# Reshaping a minibinder against a Frankia HIT family protein

Our target was a protein from Frankia belonging to the HIT, or histidine triad, family. The site combined helical and loop residues near its N-terminus with loops from farther along the chain, and we approached it with a helical minibinder of 65 residues.

Target sequence: MDPKTRQCIFCAIVAGAAPAWIIDQDDWTVSFLDISPAAPGHTLVVPRTHADDLWSISSEDAQKVMAAAHRVAGRLRDRLRPDGLSLTQANRAAAGQEVFHLHVHLVPRYVGDQVRRAGSAVQAGPEELAATWESLRSPADS

Starting binder: MPSDSEIEEFLDTLRKLLEILLDLLEEYKEAKDEGDPEEVEEALNEMIYVIKYMISHIREWEARQ

Every structure and effect you will meet here came from computational prediction, and none was measured. Each variant was built on, and compared with, the best design up to that point, which I will call the incumbent.

## 1. I20M and E60Q

Predicted binding by the I20M/E60Q variant surpassed that of the starting design. On the binder's first helix, Ile20 had met only the target's Gln7, whereas the longer, more flexible methionine also reached Cys8, Ile9 and Ala12. On the second helix, Gln60 gave up the glutamate's hydrogen bond to target Trp21, but stayed against that residue and added Pro126. We could not divide the credit, and both substitutions were carried forward.

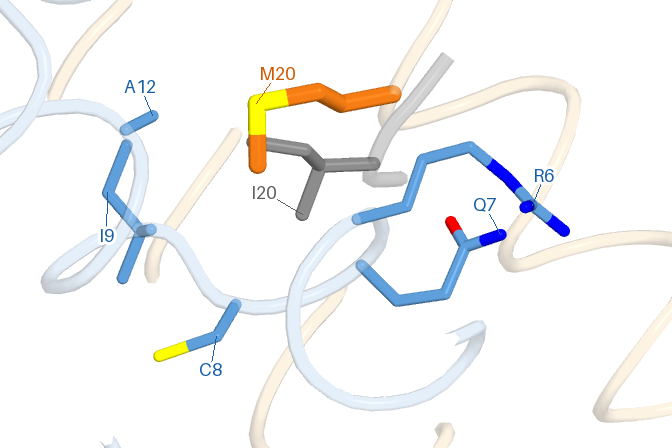
I20M is shown near target Arg6, Gln7, Cys8, Ile9 and Ala12, with the old side chain gray, the new one orange and the target's residues blue. Throughout, dashed lines are the polar contacts of just the one model drawn; the text goes by what most predictions agree on, which may be fewer bonds.

## 2. H57Y

Introduced into the incumbent, H57Y produced a gain in predicted binding. Both histidine and tyrosine, on the second helix, lay against the target's Pro19. Aromatic rings stack well on proline, so the larger ring may have covered it better, although contacts also shifted elsewhere. Tyr57 was kept.

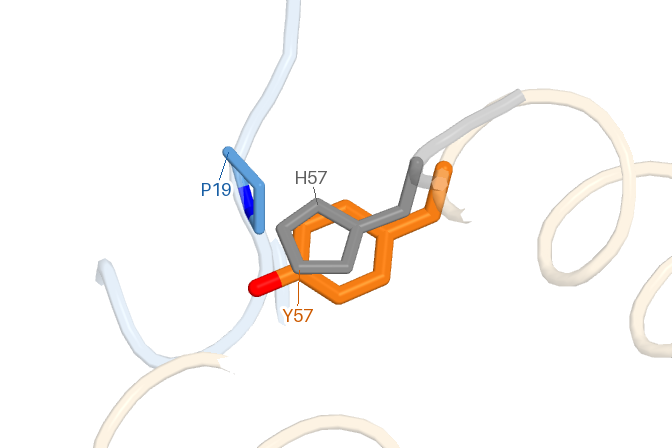
H57Y is shown beside target Pro19.

## 3. N45L

The prediction for N45L was affinity-enhancing. Asn45, on the second helix, had touched the target's Glu98, and leucine held that contact while adding Phe100. A nonpolar side chain that favors helices was a plausible match for this aromatic neighbor. The variant became the incumbent.

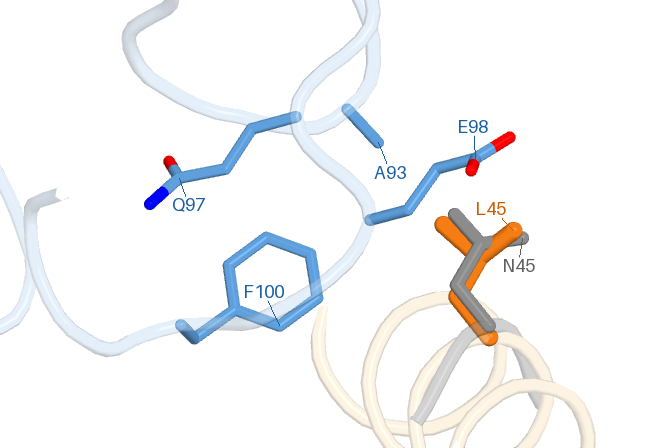
N45L is shown with target Ala93, Gln97, Glu98 and Phe100.

## 4. E26K

Modelled binding by the E26K variant resembled that of the incumbent. This reversed a charge on the first helix, but neither side chain made lasting contact with the target. Glu26 stayed.

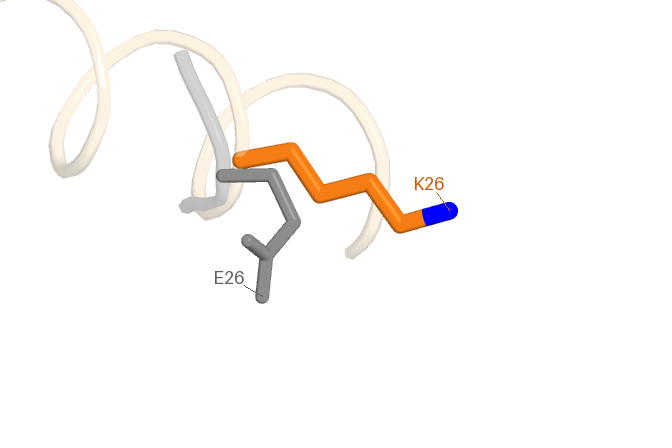
E26K is shown, with no target residue near enough to draw.

## 5. E19D and E30K

Together, E19D and E30K produced no net change in predicted binding. Both first-helix positions stood clear of the target before and after. A hydrogen bond appeared elsewhere, between binder Arg59 and target Gln123, without evident benefit, and neither substitution was kept.

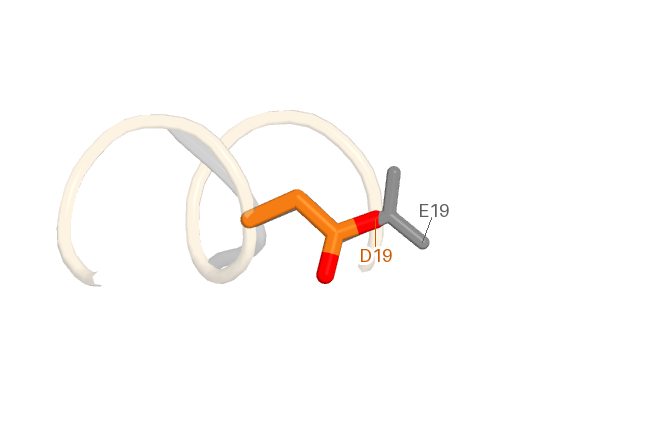
E19D is shown, with no target residue in drawing range.

## 6. K16F and A43Y

The pair K16F and A43Y was predicted to enhance affinity. Lys16, on the first helix, had only grazed the target's Ala17, but phenylalanine settled among Met1, Thr5, Ala12 and Ala17, a largely nonpolar patch. Binder Glu27 also gained a hydrogen bond to target Gln7. Position 43, on the second helix, stayed off the target, so Phe16 looked the likelier contributor, though this variant could not separate them. Both entered the incumbent.

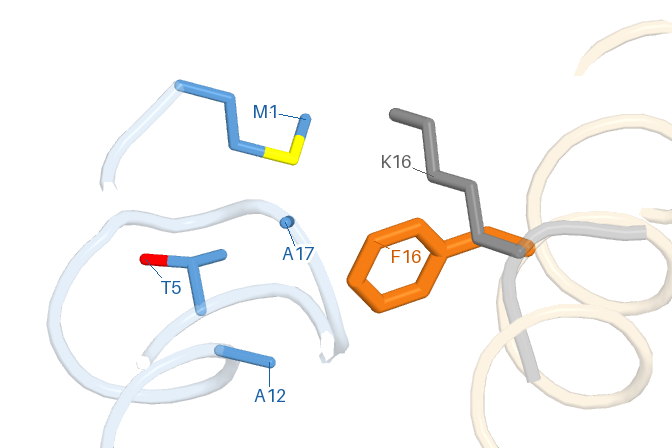
K16F is shown among target Met1, Thr5, Ala12 and Ala17.

## 7. E46I

Predicted binding by the E46I variant trailed far behind that of the incumbent. Glu46, on the second helix, had rested against the target's Val99 and Phe100 and hydrogen-bonded to the Phe100 backbone. Isoleucine retained only the Phe100 side of that packing, with no hydrogen bond. Its bulky, branched, nonpolar shape may have fitted poorly so close to the loop's polar backbone. We kept Glu46.

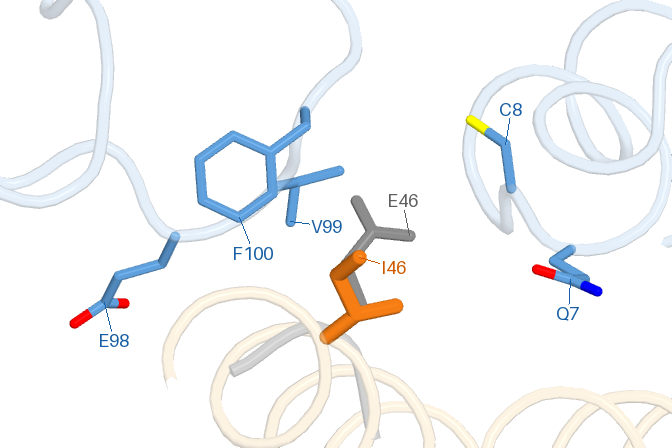
E46I is shown with target Gln7, Cys8, Glu98, Val99 and Phe100.

## 8. D23E

Placed in the incumbent, D23E left computed binding about the same. Asp23, on the first helix, had brushed the target's Arg6 and Gln7, and the longer glutamate formed a salt bridge with Arg6. Such pairs often gain little when they must compete with water, which may have applied here. Asp23 remained.

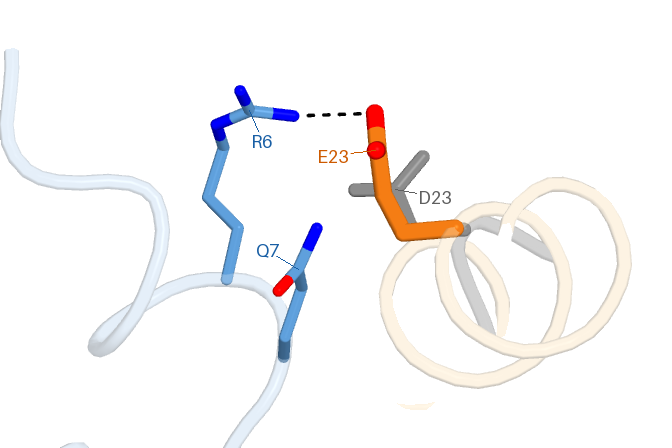
D23E is shown beside target Arg6 and Gln7.

## 9. K52R

K52R came out as affinity-neutral in the prediction. On the second helix, arginine preserved the lysine's backbone hydrogen bond with the target's Gln123, and added a hydrogen bond to Ser36 and a salt bridge to Glu98. The extra polar contacts brought no apparent advantage, so Lys52 stayed.

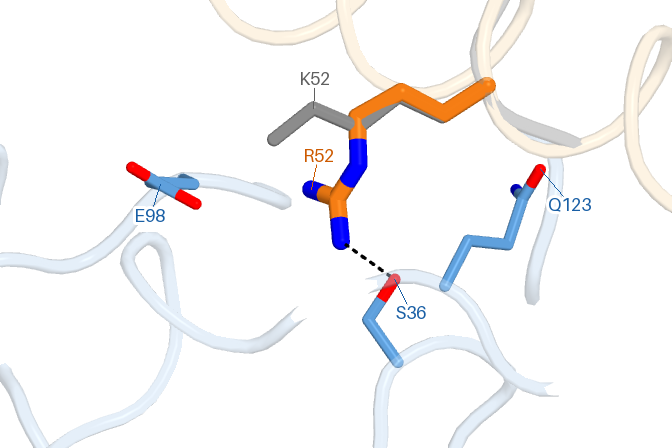
K52R is shown with target Ser36, Glu98 and Gln123.

## 10. T13V

Expected binding by the T13V variant was similar to that of the incumbent. Thr13, on the first helix, had skimmed the target's Ala17 and Pro19, while valine sat more firmly against Pro19. Trading a hydroxyl for a methyl was perhaps too small a change to matter, and it was not adopted.

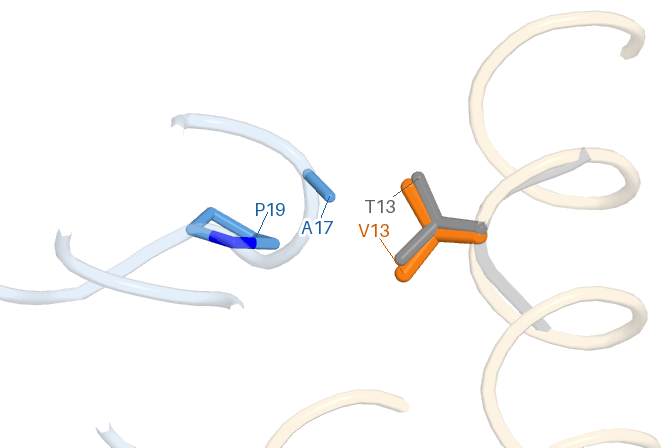
T13V is shown near target Ala17 and Pro19.

## 11. E46S

Introduced into the incumbent, E46S produced no net change in modelled binding. Serine lost the glutamate's Val99 contact and its hydrogen bond to the Phe100 backbone, making only glancing contact with the target's Glu98 and Phe100. Elsewhere, binder Glu38 gained a salt bridge to target Arg92.

Notice what this implied about isoleucine: the missing hydrogen bond could hardly explain its large predicted loss, so its shape or nonpolar character was the better suspect. The incumbent kept Glu46.

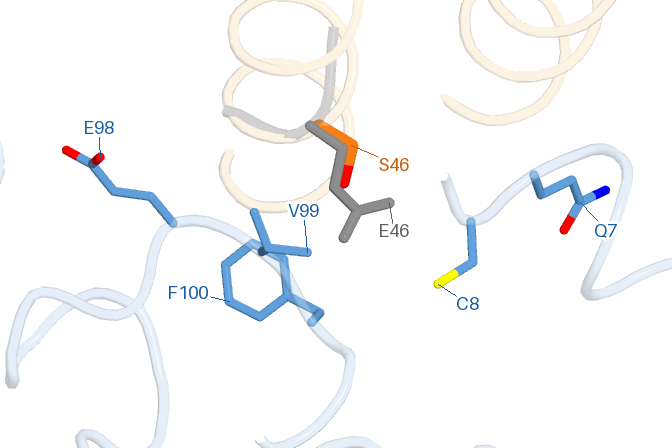
E46S is shown with target Gln7, Cys8, Glu98, Val99 and Phe100.

## 12. Y49R

The prediction marked Y49R as strongly affinity-reducing. Tyr49, on the second helix, had nestled against the target's Ile9, Phe10 and Val99. Arginine lost Phe10 while gaining a salt bridge to Glu98, and neighboring binder Tyr53 changed partners, losing its hydrogen bond to the backbone of target Pro19. A charged group was probably a poor replacement for a ring in this hydrophobic cluster. Tyr49 stayed.

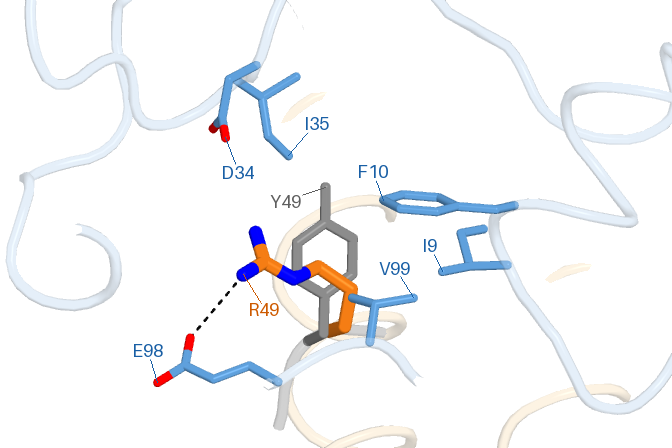
Y49R is shown among target Ile9, Phe10, Asp34, Ile35, Glu98 and Val99.

## 13. E46S and Y57H

Computed binding by the E46S/Y57H variant trailed that of the incumbent. Ser46 again made only light contact with the target's Glu98 and Phe100. The restored histidine had little hold on target Pro19, and binder Tyr53 lost its hydrogen bond to that proline's backbone. Because E46S alone had been neutral, the loss pointed to Y57H, in agreement with the earlier gain from tyrosine. Neither was retained.

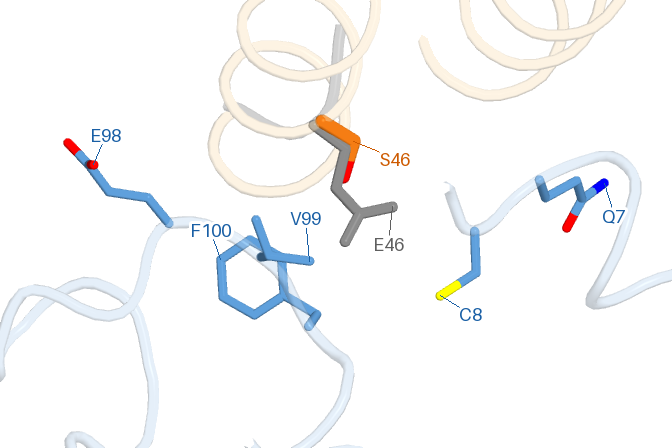
E46S, one of this variant's two substitutions, is shown near target Gln7, Cys8, Glu98, Val99 and Phe100.

## 14. F16T

On the incumbent background, F16T produced a loss in predicted binding. The small threonine left the target's Met1, Thr5 and Ala12 and scarcely reached Ala17. With binder Tyr43 still present, this isolated a contribution from Phe16, presumably through the surface its ring covered. We kept the phenylalanine.

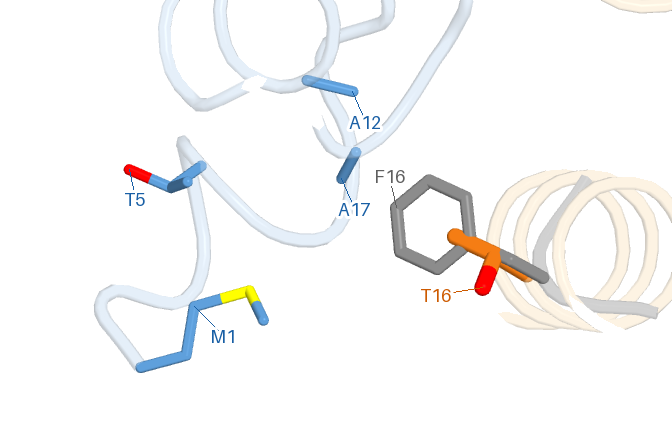
F16T is shown with target Met1, Thr5, Ala12 and Ala17.

## 15. Y53V

Y53V was predicted to reduce affinity. Tyr53, on the second helix, had spanned the target's Ile9, Ala18, Pro19 and Ile35 and hydrogen-bonded to the Pro19 backbone. Valine kept only the packing with Ile9 and Pro19. Being hydrophobic was apparently not enough without the tyrosine's reach or hydroxyl, and Tyr53 remained.

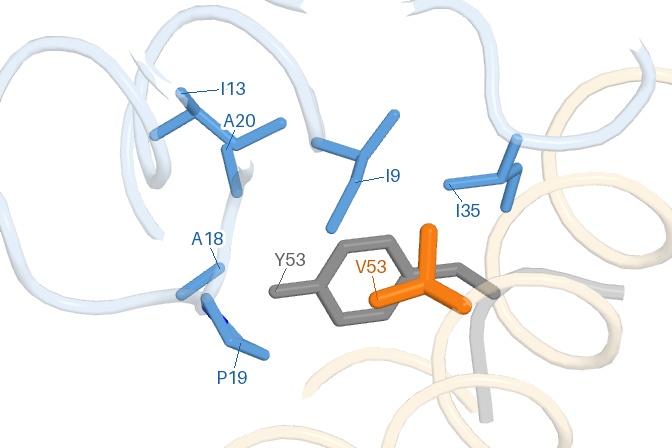
Y53V is shown among target Ile9, Ile13, Ala18, Pro19, Ala20 and Ile35.

## 16. L45T and E46P

Modelled binding by the L45T/E46P variant fell far below that of the incumbent. Thr45 kept the target's Glu98 but lost Phe100, while Pro46 touched Phe100 without the former Val99 contact or hydrogen bond. Proline disrupts helices and threonine suits them less than leucine, so the second helix itself may have suffered. We could not apportion the loss, and both were dropped.

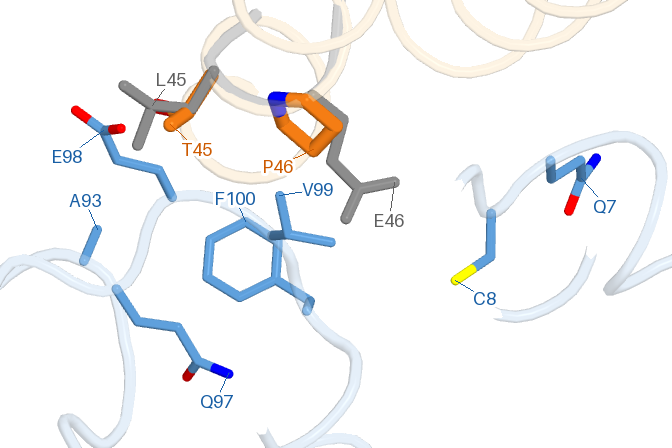
L45T and E46P are shown with target Gln7, Cys8, Ala93, Gln97, Glu98, Val99 and Phe100.

## 17. S5A and D23E

Added to the incumbent, S5A and D23E produced no net change in expected binding. Position 5, early in the first helix, lay away from the target as either serine or alanine. Glu23 again turned the aspartate's light contact into a salt bridge with target Arg6, and again nothing was gained. The incumbent stood.

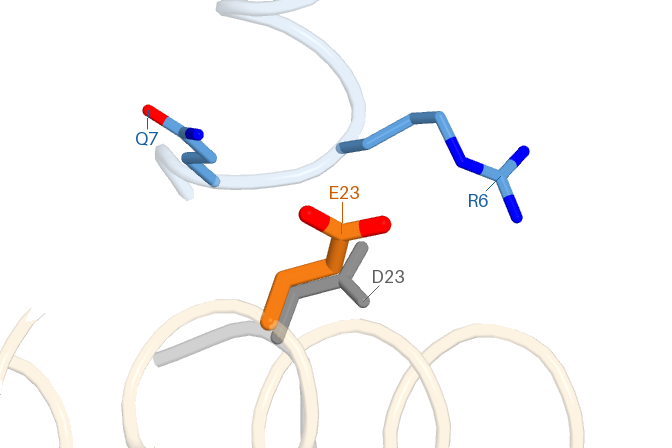
D23E is shown near target Arg6 and Gln7.

## 18. M20Q

The prediction for M20Q was a large reduction in affinity. Met20 had lain along the target's Arg6, Gln7, Cys8 and Ile9. Glutamine, similar in length but polar, exchanged all that packing for a hydrogen bond to the Gln7 backbone. Taken with the original isoleucine's limited contact, this suggested a need for both reach and nonpolar character. Met20 was retained.

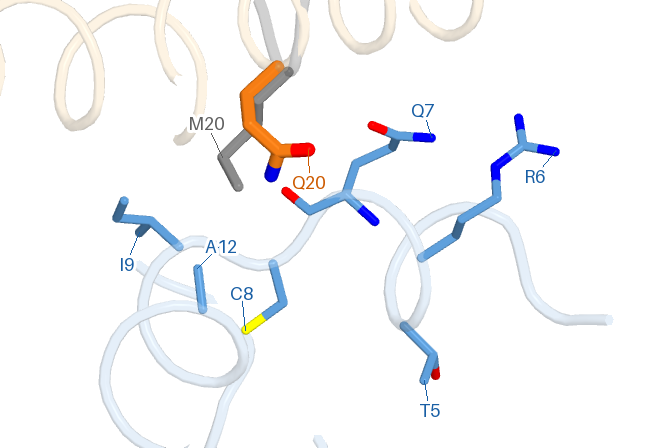
M20Q is shown with target Thr5, Arg6, Gln7, Cys8, Ile9 and Ala12.

## 19. K52R and Y53V

Predicted binding by the K52R/Y53V variant trailed that of the incumbent. Arg52 formed its salt bridge to the target's Glu98, but the backbone hydrogen bond with Gln123 was gone. Val53 again gave up target Ala18, Ile35 and the hydrogen bond to Pro19. The result resembled Y53V alone, suggesting that arginine could not make up for the missing tyrosine. Neither was carried forward.

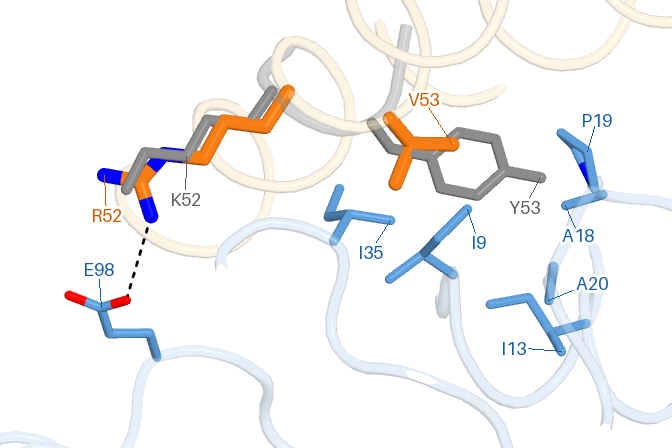
K52R and Y53V are shown with target Ile9, Ile13, Ala18, Pro19, Ala20, Ile35 and Glu98.

## The resulting design

The best design overall was variant 6, which carried K16F, I20M, A43Y, N45L, H57Y and E60Q. It was predicted to bind far better than the starting design, and its interface was modelled with confidence.

Final binder: MPSDSEIEEFLDTLRFLLEMLLDLLEEYKEAKDEGDPEEVEEYLLEMIYVIKYMISYIRQWEARQ

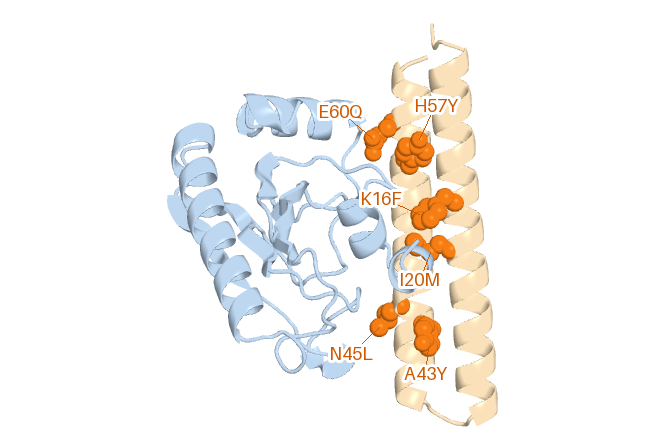
The whole final complex is shown with the target pale blue, the binder pale orange and the side chains that differ from the start as orange spheres.

## What this target wants

The predictions favored broad nonpolar packing from both binder helices. On the first, they favored a large aromatic at position 16, over the target's Met1, Thr5, Ala12 and Ala17, and a long nonpolar side chain at 20, along target Arg6 to Ile9. On the second, they favored leucine at 45 against target Phe100, and tyrosines at 49, 53 and 57: one for the target's Ile9, Phe10 and Val99, one reaching Ile35 and the Pro19 backbone, and one resting on Pro19. Binder position 46 accepted polar glutamate or serine. Gln60 and Tyr43 were never tested alone, so their value remained open.

The predictions disfavored shrinking the rings at binder positions 16, 53 and 57, putting a polar amide at 20 or a charge at 49, and placing isoleucine, or probably proline, at 46. Added salt bridges and changes away from the interface brought no predicted gain by themselves, and a new polar contact never made up for lost hydrophobic packing.